A histidine on a helix of the bacterial quinol monooxygenase YgiN sits among the aromatic side chains of an antibody Fv, with charged residues and a hydrophobic patch nearby. What does such a surface ask of a binder? Every structure and outcome here is a computed prediction, not a laboratory measurement.

Target: MGRVVIACYAPRAGREEELHHLAREHVPRLRAEGLVTGREPIISVATDGTVVEVFEWVSEAAIAAAHESAAVRAMWDEFERVSTYVPIGSLTEAARLFSEFAPLPSVSATPPPGHE

Starting design: VH: DVQLQESGPSLVKPSQTLSLTCSVTGDSVTSIFGSWIRKFPGNRLEYMGYVAFIEYIRYNPSLKSRISITRDTSKNQYYLDLNSVTTEDTATYYCANWNFTYWGQGTLVTVSA VL: DIVLTQSPATLSVTPGNSVSLSCRASQSVGNYQHWYQQKSHESPRLLIKYASTSLSGIPSRFRGRGRGTRFRLSINSVETEDFGMYFCQQTFELPLTFGGGTKLEIK

Co-folded model of the target and the binder:
Amino acid sequence: MGRVVIACYAPRAGREEELHHLAREHVPRLRAEGLVTGREPIISVATDGTVVEVFEWVSEAAIAAAHESAAVRAMWDEFERVSTYVPIGSLTEAARLFSEFAPLPSVSATPPPGHE
Amino acid sequence: DVQLQESGPSLVKPSQTLSLTCSVTGDSVTSIFGSWIRKFPGNRLEYMGYVAFIEYIRYNPSLKSRISITRDTSKNQYYLDLNSVTTEDTATYYCANWNFTYWGQGTLVTVSA
Amino acid sequence: DIVLTQSPATLSVTPGNSVSLSCRASQSVGNYQHWYQQKSHESPRLLIKYASTSLSGIPSRFRGRGRGTRFRLSINSVETEDFGMYFCQQTFELPLTFGGGTKLEIK
Repeated sequence: MGRVVIACYAPRAGREEELHHLAREHVPRLRAEGLVTGREPIISVATDGTVVEVFEWVSEAAIAAAHESAAVRAMWDEFERVSTYVPIGSLTEAARLFSEFAPLPSVSATPPPGHE
Repeated sequence: DVQLQESGPSLVKPSQTLSLTCSVTGDSVTSIFGSWIRKFPGNRLEYMGYVAFIEYIRYNPSLKSRISITRDTSKNQYYLDLNSVTTEDTATYYCANWNFTYWGQGTLVTVSA
Repeated sequence: DIVLTQSPATLSVTPGNSVSLSCRASQSVGNYQHWYQQKSHESPRLLIKYASTSLSGIPSRFRGRGRGTRFRLSINSVETEDFGMYFCQQTFELPLTFGGGTKLEIK
């Protein structure tokens, strides 16, 4: 049975473009490991800059398998370098009758800065 | 700033259960992902296991029949139970987050009669 | 389990000199290898992740290299605060494992 999650990533100062790049690659990289369904993610941005992603794991077992994948753990390290996880409930939009978010900005051809 | 701290007994008798708590402060999200590591006399480190998102739990197979890792996200805590201890379980026990960037201070647990 | 063999077990060095610590894996771990420092009465500290990437705040005199089964940590111009234990770790497959450590001590 599939599992739909909402993940919220607050960007670290100056890392917004890097986070946007990683967010666009997140589901494709999980899909390459067979961990998510064919459903396209919805990726959006809150007014405070937090990236909000809704995506679907193939099962609870796929979430477990992700923790066993060195490649997936390395991807999560990259997210941690540029962002922090925050709960959806911490966003002002989540308290409204209808939570509204802007779509993730269109892709730039410029590669993200990756140094630290 | 995320901080982890181990707590529990420093002395446990053989055949008893060793029970430890890791308390997480500074960010409630990091209490979702936690691990336990121990360091034996002679400086050998052993990864014991972790608990993660949606109650995913994975143990080192060498400990599988004796170990239990659980958590209480409302308290920002996760726990280690190691059953049927022997003197060979004497070690300094650490909690750490999933990618080992944050560690507790460590707590020495001695197993002796 | 993937066994990590560190050598030498003890390195005695005069401050100012350079050293190189070795870690060998029993099978390829790609670049999923990491280095930790542990000083007396302290917790381990992650120095280098993914073989060669230094964490923020780590002095540039620490440099990791390697891939596959062979990894090295170099410390150029050792300083007095560098003495302690150094551990390698692999995160390629579970269970995660550590090497036996190298003690860096004053000559």

HC and LC mark the binder's heavy and light chains, each numbered sequentially. Unmarked residues belong to the target.

Problem: LC Thr91 hydrogen-bonds to Arg73 through its backbone. Is LC Thr91Leu predicted to bind more tightly or loosely than the start?

Solution: More tightly, and it becomes the working design. The backbone bond stays, HC Thr30 reaches Tyr85, and HC Phe53 leaves Ile63. These shifts do not clearly explain the gain.

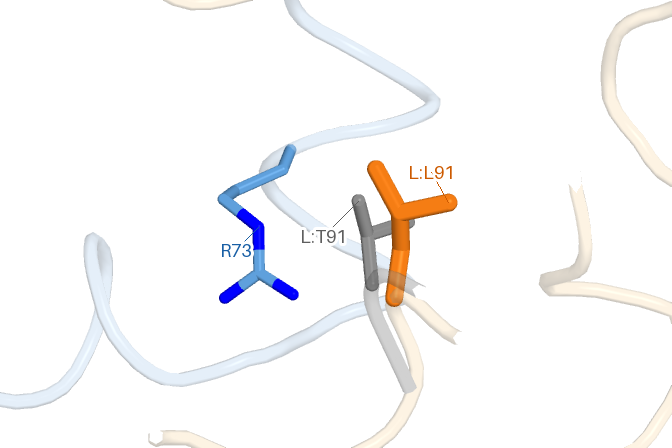
LC Thr91Leu beside Arg73, with the old side chain gray, the new one orange and the target blue. Throughout, dashed lines are the polar contacts of just the one model drawn; the text follows the consensus of the predictions, so the two can differ.

Problem: HC Ile54 rests against Ile63, while LC Phe92 grazes Glu68, Ala70 and Arg73. Do HC Ile54Phe and LC Phe92Lys make the modelled grip firmer?

Solution: Yes, and both are kept. HC Phe54 spans Val5 and Ile63, while LC Lys92 stays peripheral. The ring may cover the hydrophobic patch better, though neither swap is tested alone.

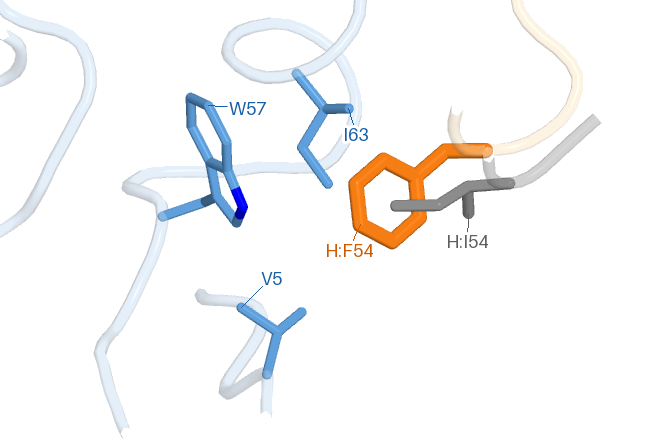
HC Ile54Phe with Val5, Trp57 and Ile63.

Problem: HC Tyr50 leans on His67. Would HC Tyr50Glu outcompete the working design?

Solution: Plausibly not; they are predicted to be evenly matched, so tyrosine stays. A new salt bridge to Arg73 may only repay the lost packing and the lost backbone bond from LC Leu91.

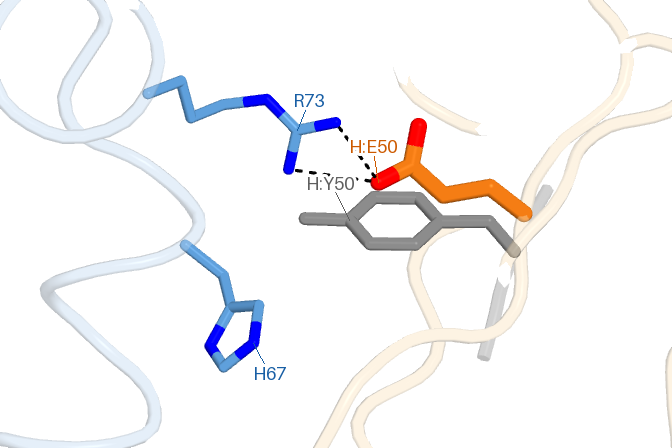
HC Tyr50Glu with His67 and Arg73.

Problem: HC Tyr50 and HC Tyr56 both contact His67, and the latter also meets Ala64 and hydrogen-bonds to Glu68. Do HC Tyr50Gln and HC Tyr56Leu tighten or loosen predicted binding?

Solution: They loosen it and are dropped. Glutamine bonds to His67 and leucine keeps the packing, but losing the rings and the Glu68 bond probably costs more.

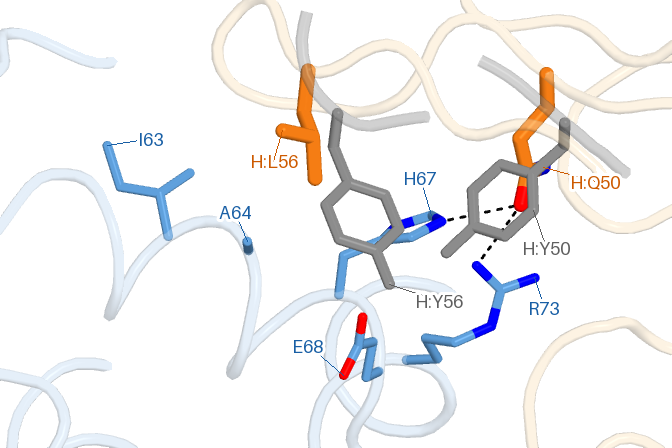
HC Tyr50Gln and HC Tyr56Leu with Ala64, His67 and Glu68.

Problem: HC Phe54 covers Val5 and Ile63, and HC Tyr56 engages Ala64, His67 and Glu68. Do HC Phe54Asp and HC Tyr56Ser hold the target more firmly?

Solution: No, far less firmly in the prediction. Aspartate retains only Ile63, and serine hardly reaches the helix. Small polar groups seem poor cover for this largely nonpolar surface.

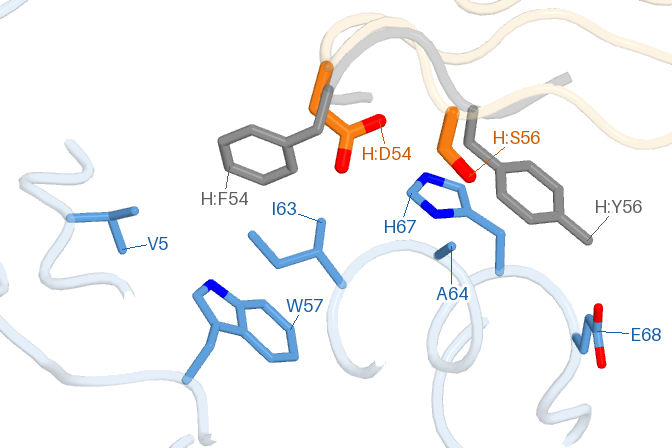
HC Phe54Asp and HC Tyr56Ser with Val5, Ile63, His67 and Glu68.

Problem: LC Tyr50 lies against Ala74 and Asp77, hydrogen-bonding to the latter. Would LC Tyr50Asn outcompete the working design?

Solution: No, it is expected to lose heavily. Asparagine only brushes Asp77; it is probably too short, and nothing here makes up for it.

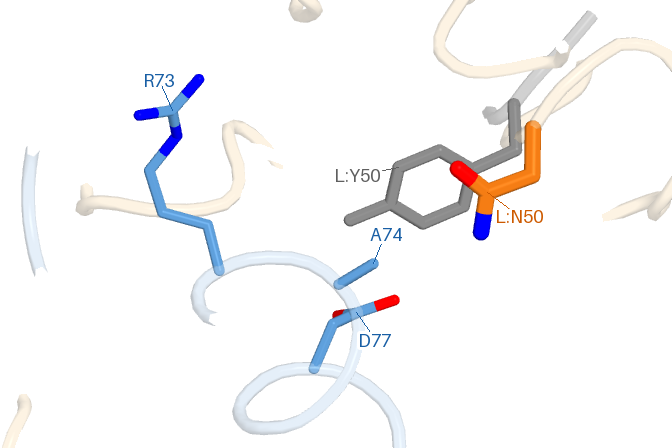
LC Tyr50Asn with Arg73, Ala74 and Asp77.

Problem: HC Arg58 forms a salt bridge with Glu68, HC Asn99 bonds to Asp77 and Glu80, and the LC Leu91 backbone bonds to Arg73. Is binding tighter or looser with HC Arg58Ile, HC Asn99Asp and LC Leu91Phe?

Solution: Far looser, as computed. The pose is too uncertain to read contacts from, but removing a positive charge and adding a negative one near acidic residues is plausibly unfavorable.

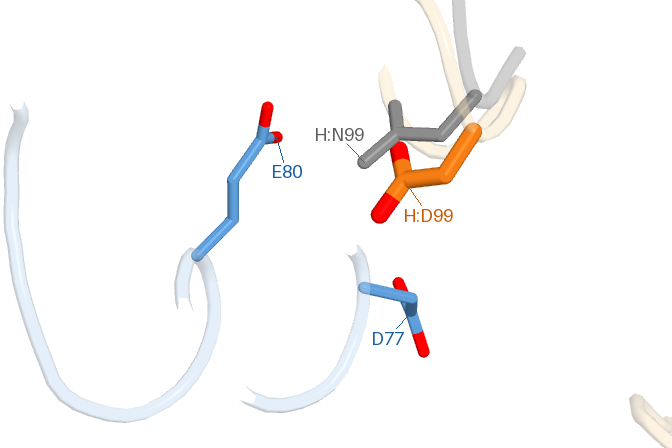
HC Asn99Asp with Asp77 and Glu80.

Problem: HC Phe53 touches His67 and Trp76, while HC Tyr56 meets Ala64, His67 and Glu68. Do HC Phe53Gly and HC Tyr56Trp give a firmer hold?

Solution: No, the modelled hold is much weaker. Glycine gives up Trp76, and tryptophan contacts Ile63 and His67 without bonding to Glu68. Either loss could matter.

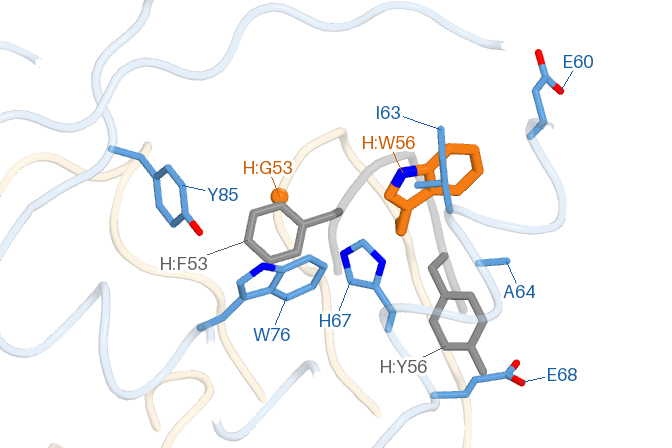
HC Phe53Gly and HC Tyr56Trp with Ile63, His67, Glu68 and Trp76.

Problem: LC Lys49, in the framework, forms a salt bridge with Asp77. Would LC Lys49Arg win a competition with the working design?

Solution: Plausibly not; the prediction is a draw, and lysine stays. Arginine keeps the bridge but approaches the like-charged Arg81, apparently gaining nothing overall.

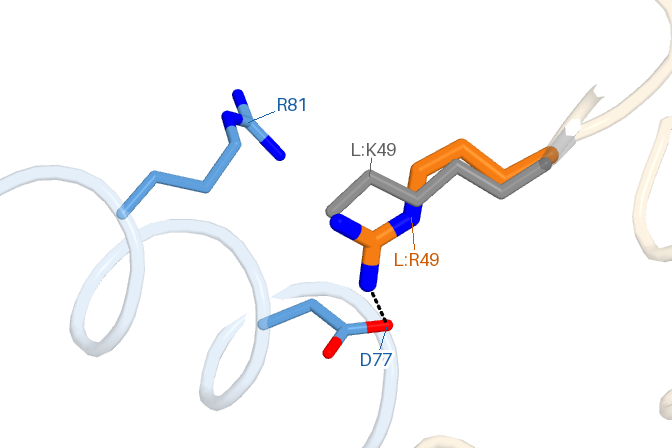
LC Lys49Arg with Asp77 and Arg81.

Problem: HC Phe53 contacts His67 and Trp76, while HC Tyr56 and HC Arg58 both hold Glu68. Do HC Phe53Leu, HC Tyr56Lys and HC Arg58Phe tighten or loosen predicted binding?

Solution: They loosen it greatly. Leucine skims His67, lysine rests on it, and phenylalanine finds no stable partner. Releasing both Glu68 and Trp76 is the likely cost.

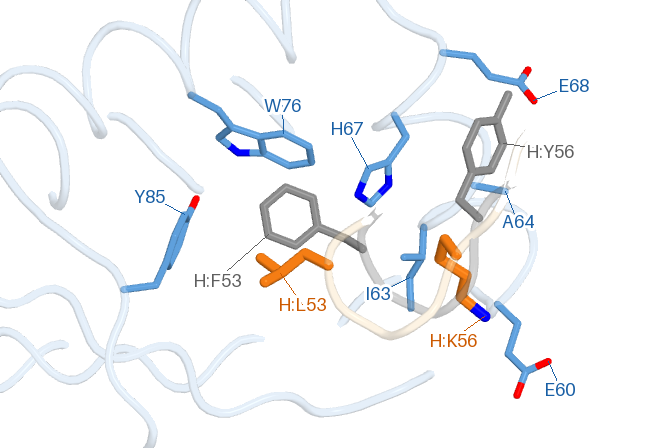
HC Phe53Leu and HC Tyr56Lys with His67, Glu68 and Trp76.

Problem: HC Ala52 grazes His67, and HC Phe54 covers Val5 and Ile63. Is the target bound more firmly with HC Ala52Tyr and HC Phe54Tyr?

Solution: No, about as firmly in the prediction, so neither is kept. HC Tyr52 meets His67 and Trp76, and HC Tyr54 adds a bond to Trp57. HC Tyr50 loses His67, however, perhaps cancelling the gains.

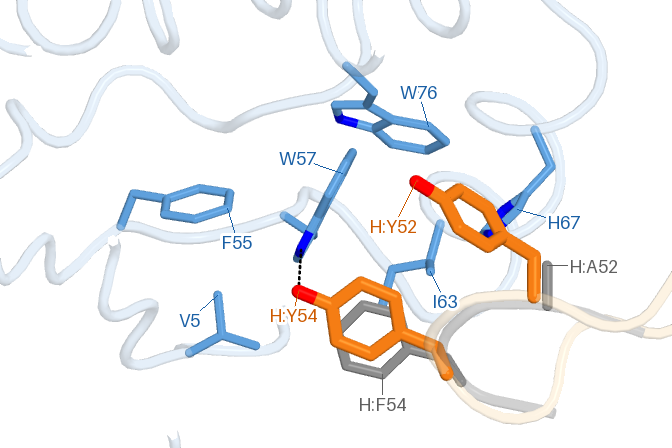
HC Ala52Tyr and HC Phe54Tyr with Val5, Trp57, His67 and Trp76.

Problem: HC Tyr56 bonds to Glu68, HC Trp98 lies across Trp76, Asp77 and Glu80, and LC Leu96 brushes Arg73. Would HC Tyr56Asn, HC Trp98Tyr and LC Leu96Glu together outcompete the working design?

Solution: No, they are predicted to lose by far. Glutamate bridges to Arg73 and the new tyrosine bonds to the Trp76 backbone, but the swapped positions release Glu68, Asp77 and Glu80, which may matter more.

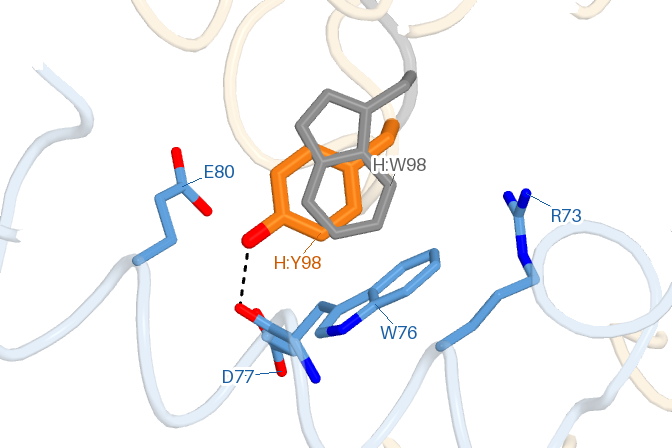
HC Trp98Tyr with Arg73, Trp76, Asp77 and Glu80.

Problem: HC Asn99 hydrogen-bonds to Asp77 and Glu80. Is HC Asn99Ser a tighter or looser binder than the working design?

Solution: Tighter, as modelled, and it carries forward. Serine nestles against Asp77 and bonds to Glu80 through both backbone and side chain. Its smaller size may help the loop settle, since HC Asn97 now bonds to Glu80 and HC Trp98 switches its bond to Asp77.

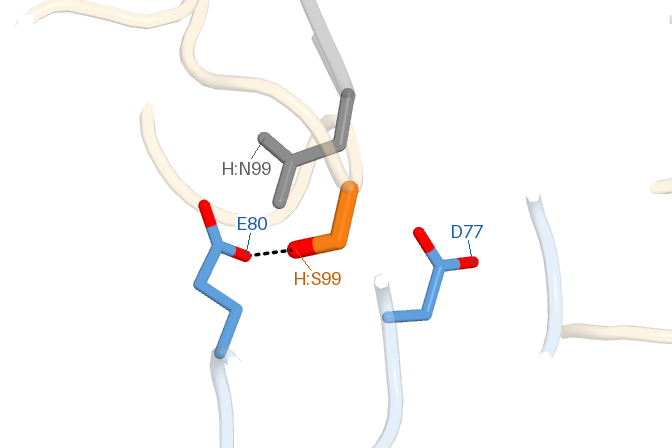
HC Asn99Ser with Asp77 and Glu80.

Problem: HC Ala52 skims His67, HC Trp98 engages Arg73, Trp76 and Asp77, and LC Gln33 has no lasting target contact. Do HC Ala52Gly, HC Trp98His and LC Gln33Leu make the predicted hold firmer?

Solution: Yes, and all three join the working design. Histidine preserves the tryptophan's contacts, leucine stays off the target, and the HC Phe53 backbone gains a bond to His67. Glycine may free the loop to make that bond, but this step isolates no swap.

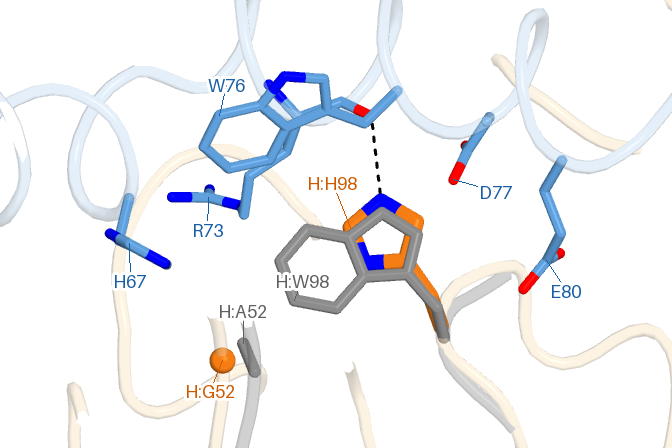
HC Ala52Gly and HC Trp98His with His67, Arg73, Trp76 and Asp77.

Problem: LC Tyr50 touches Ala74 and bonds to Asp77. Would LC Tyr50Trp outcompete the working design?

Solution: Plausibly not; they look level in the prediction, and tyrosine stays. Tryptophan covers both residues, and that packing, with a restored bridge from LC Lys49 to Asp77, may offset the lost hydrogen bonding.

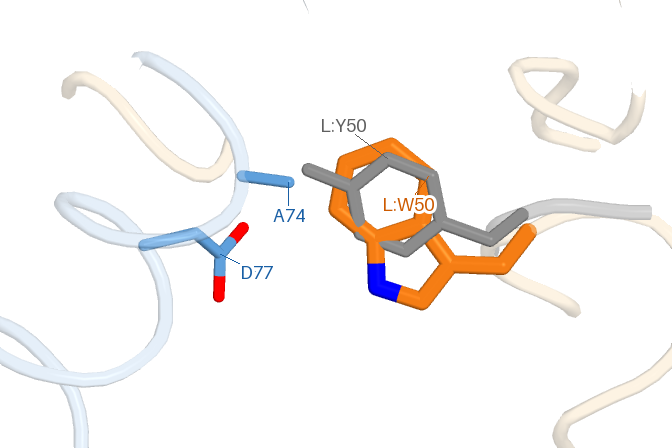
LC Tyr50Trp with Ala74 and Asp77.

Problem: HC Phe53 meets His67, Trp76 and Tyr85, LC Tyr50 holds Ala74 and Asp77, and LC Leu96 grazes Arg73. Do HC Phe53Pro, LC Tyr50Ser and LC Leu96Arg tighten or loosen binding?

Solution: Neither; predicted affinity is about the same, and none is kept. Proline retains Trp76 and the backbone bond to His67, serine loses contact, and arginine nears the like-charged Arg73. New contacts elsewhere, including Thr84 and Trp57, may compensate, but the tolerance is not well explained.

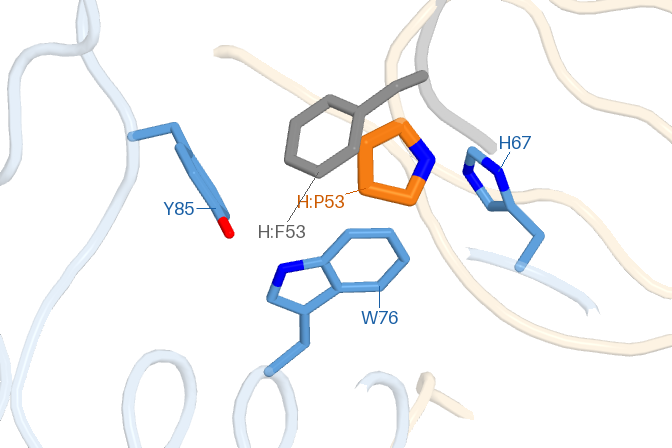
HC Phe53Pro with His67, Trp76 and Tyr85.

Problem: HC Val29 now lacks a stable contact, HC Phe53 meets His67, Trp76 and Tyr85, and HC Ser99 holds Asp77 and Glu80. Do HC Val29Thr, HC Phe53Tyr and HC Ser99Arg secure the target more firmly?

Solution: No, far less firmly, as computed. Threonine reaches Thr84 and tyrosine keeps the old ring's contacts, but arginine approaches Arg12, and hydrogen bonds to Glu80, Glu68 and the Arg73 backbone are lost. Crowding and charge repulsion may contribute.

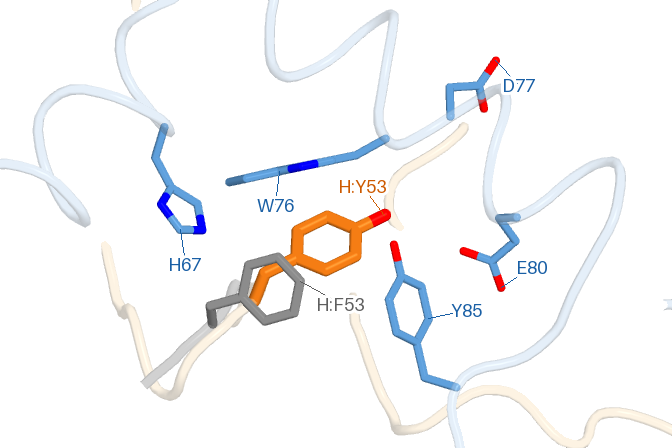
HC Phe53Tyr with His67, Trp76 and Tyr85.

The best design, predicted to bind far better than the start, combines HC Ala52Gly, HC Ile54Phe, HC Trp98His, HC Asn99Ser, LC Gln33Leu, LC Thr91Leu and LC Phe92Lys.

Final design: VH: DVQLQESGPSLVKPSQTLSLTCSVTGDSVTSIFGSWIRKFPGNRLEYMGYVGFFEYIRYNPSLKSRISITRDTSKNQYYLDLNSVTTEDTATYYCANHSFTYWGQGTLVTVSA VL: DIVLTQSPATLSVTPGNSVSLSCRASQSVGNYLHWYQQKSHESPRLLIKYASTSLSGIPSRFRGRGRGTRFRLSINSVETEDFGMYFCQQLKELPLTFGGGTKLEIK

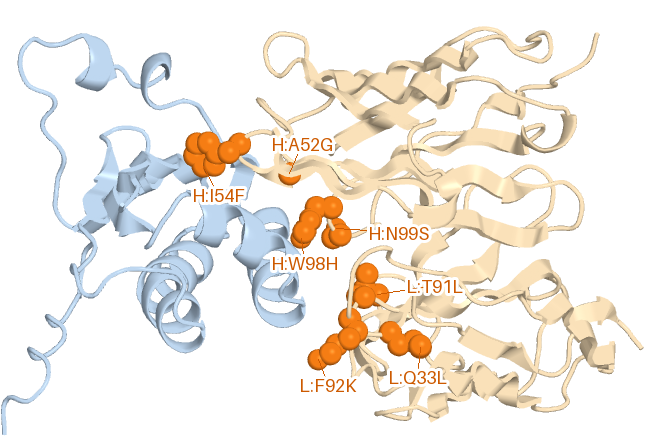
The final complex, with the target pale blue, the binder pale orange and the changed side chains as orange spheres.

What, then, does YgiN want? The predictions favor an aromatic ring at HC 54 over Val5 and Ile63, tyrosine at HC 56 to cover His67 and bond to Glu68, and arginine at HC 58 to pair with that acid. Every step replacing HC Tyr56 or HC Arg58 fares worse, though always alongside other swaps. They also favor nonpolar packing from HC 53 onto Trp76, a hydrogen-bonding ring at HC 98 beside Asp77, a small polar serine at HC 99 for Glu80, and leucine at LC 91. An aromatic residue is the safer choice at LC 50, although serine is tolerated in one combination.

The predictions discourage combinations that strip the rings from HC 54 and HC 56, abandon Glu68 or put a charge at HC 99. Extra contacts are not enough either, since neither design that adds a salt bridge to Arg73 improves predicted binding.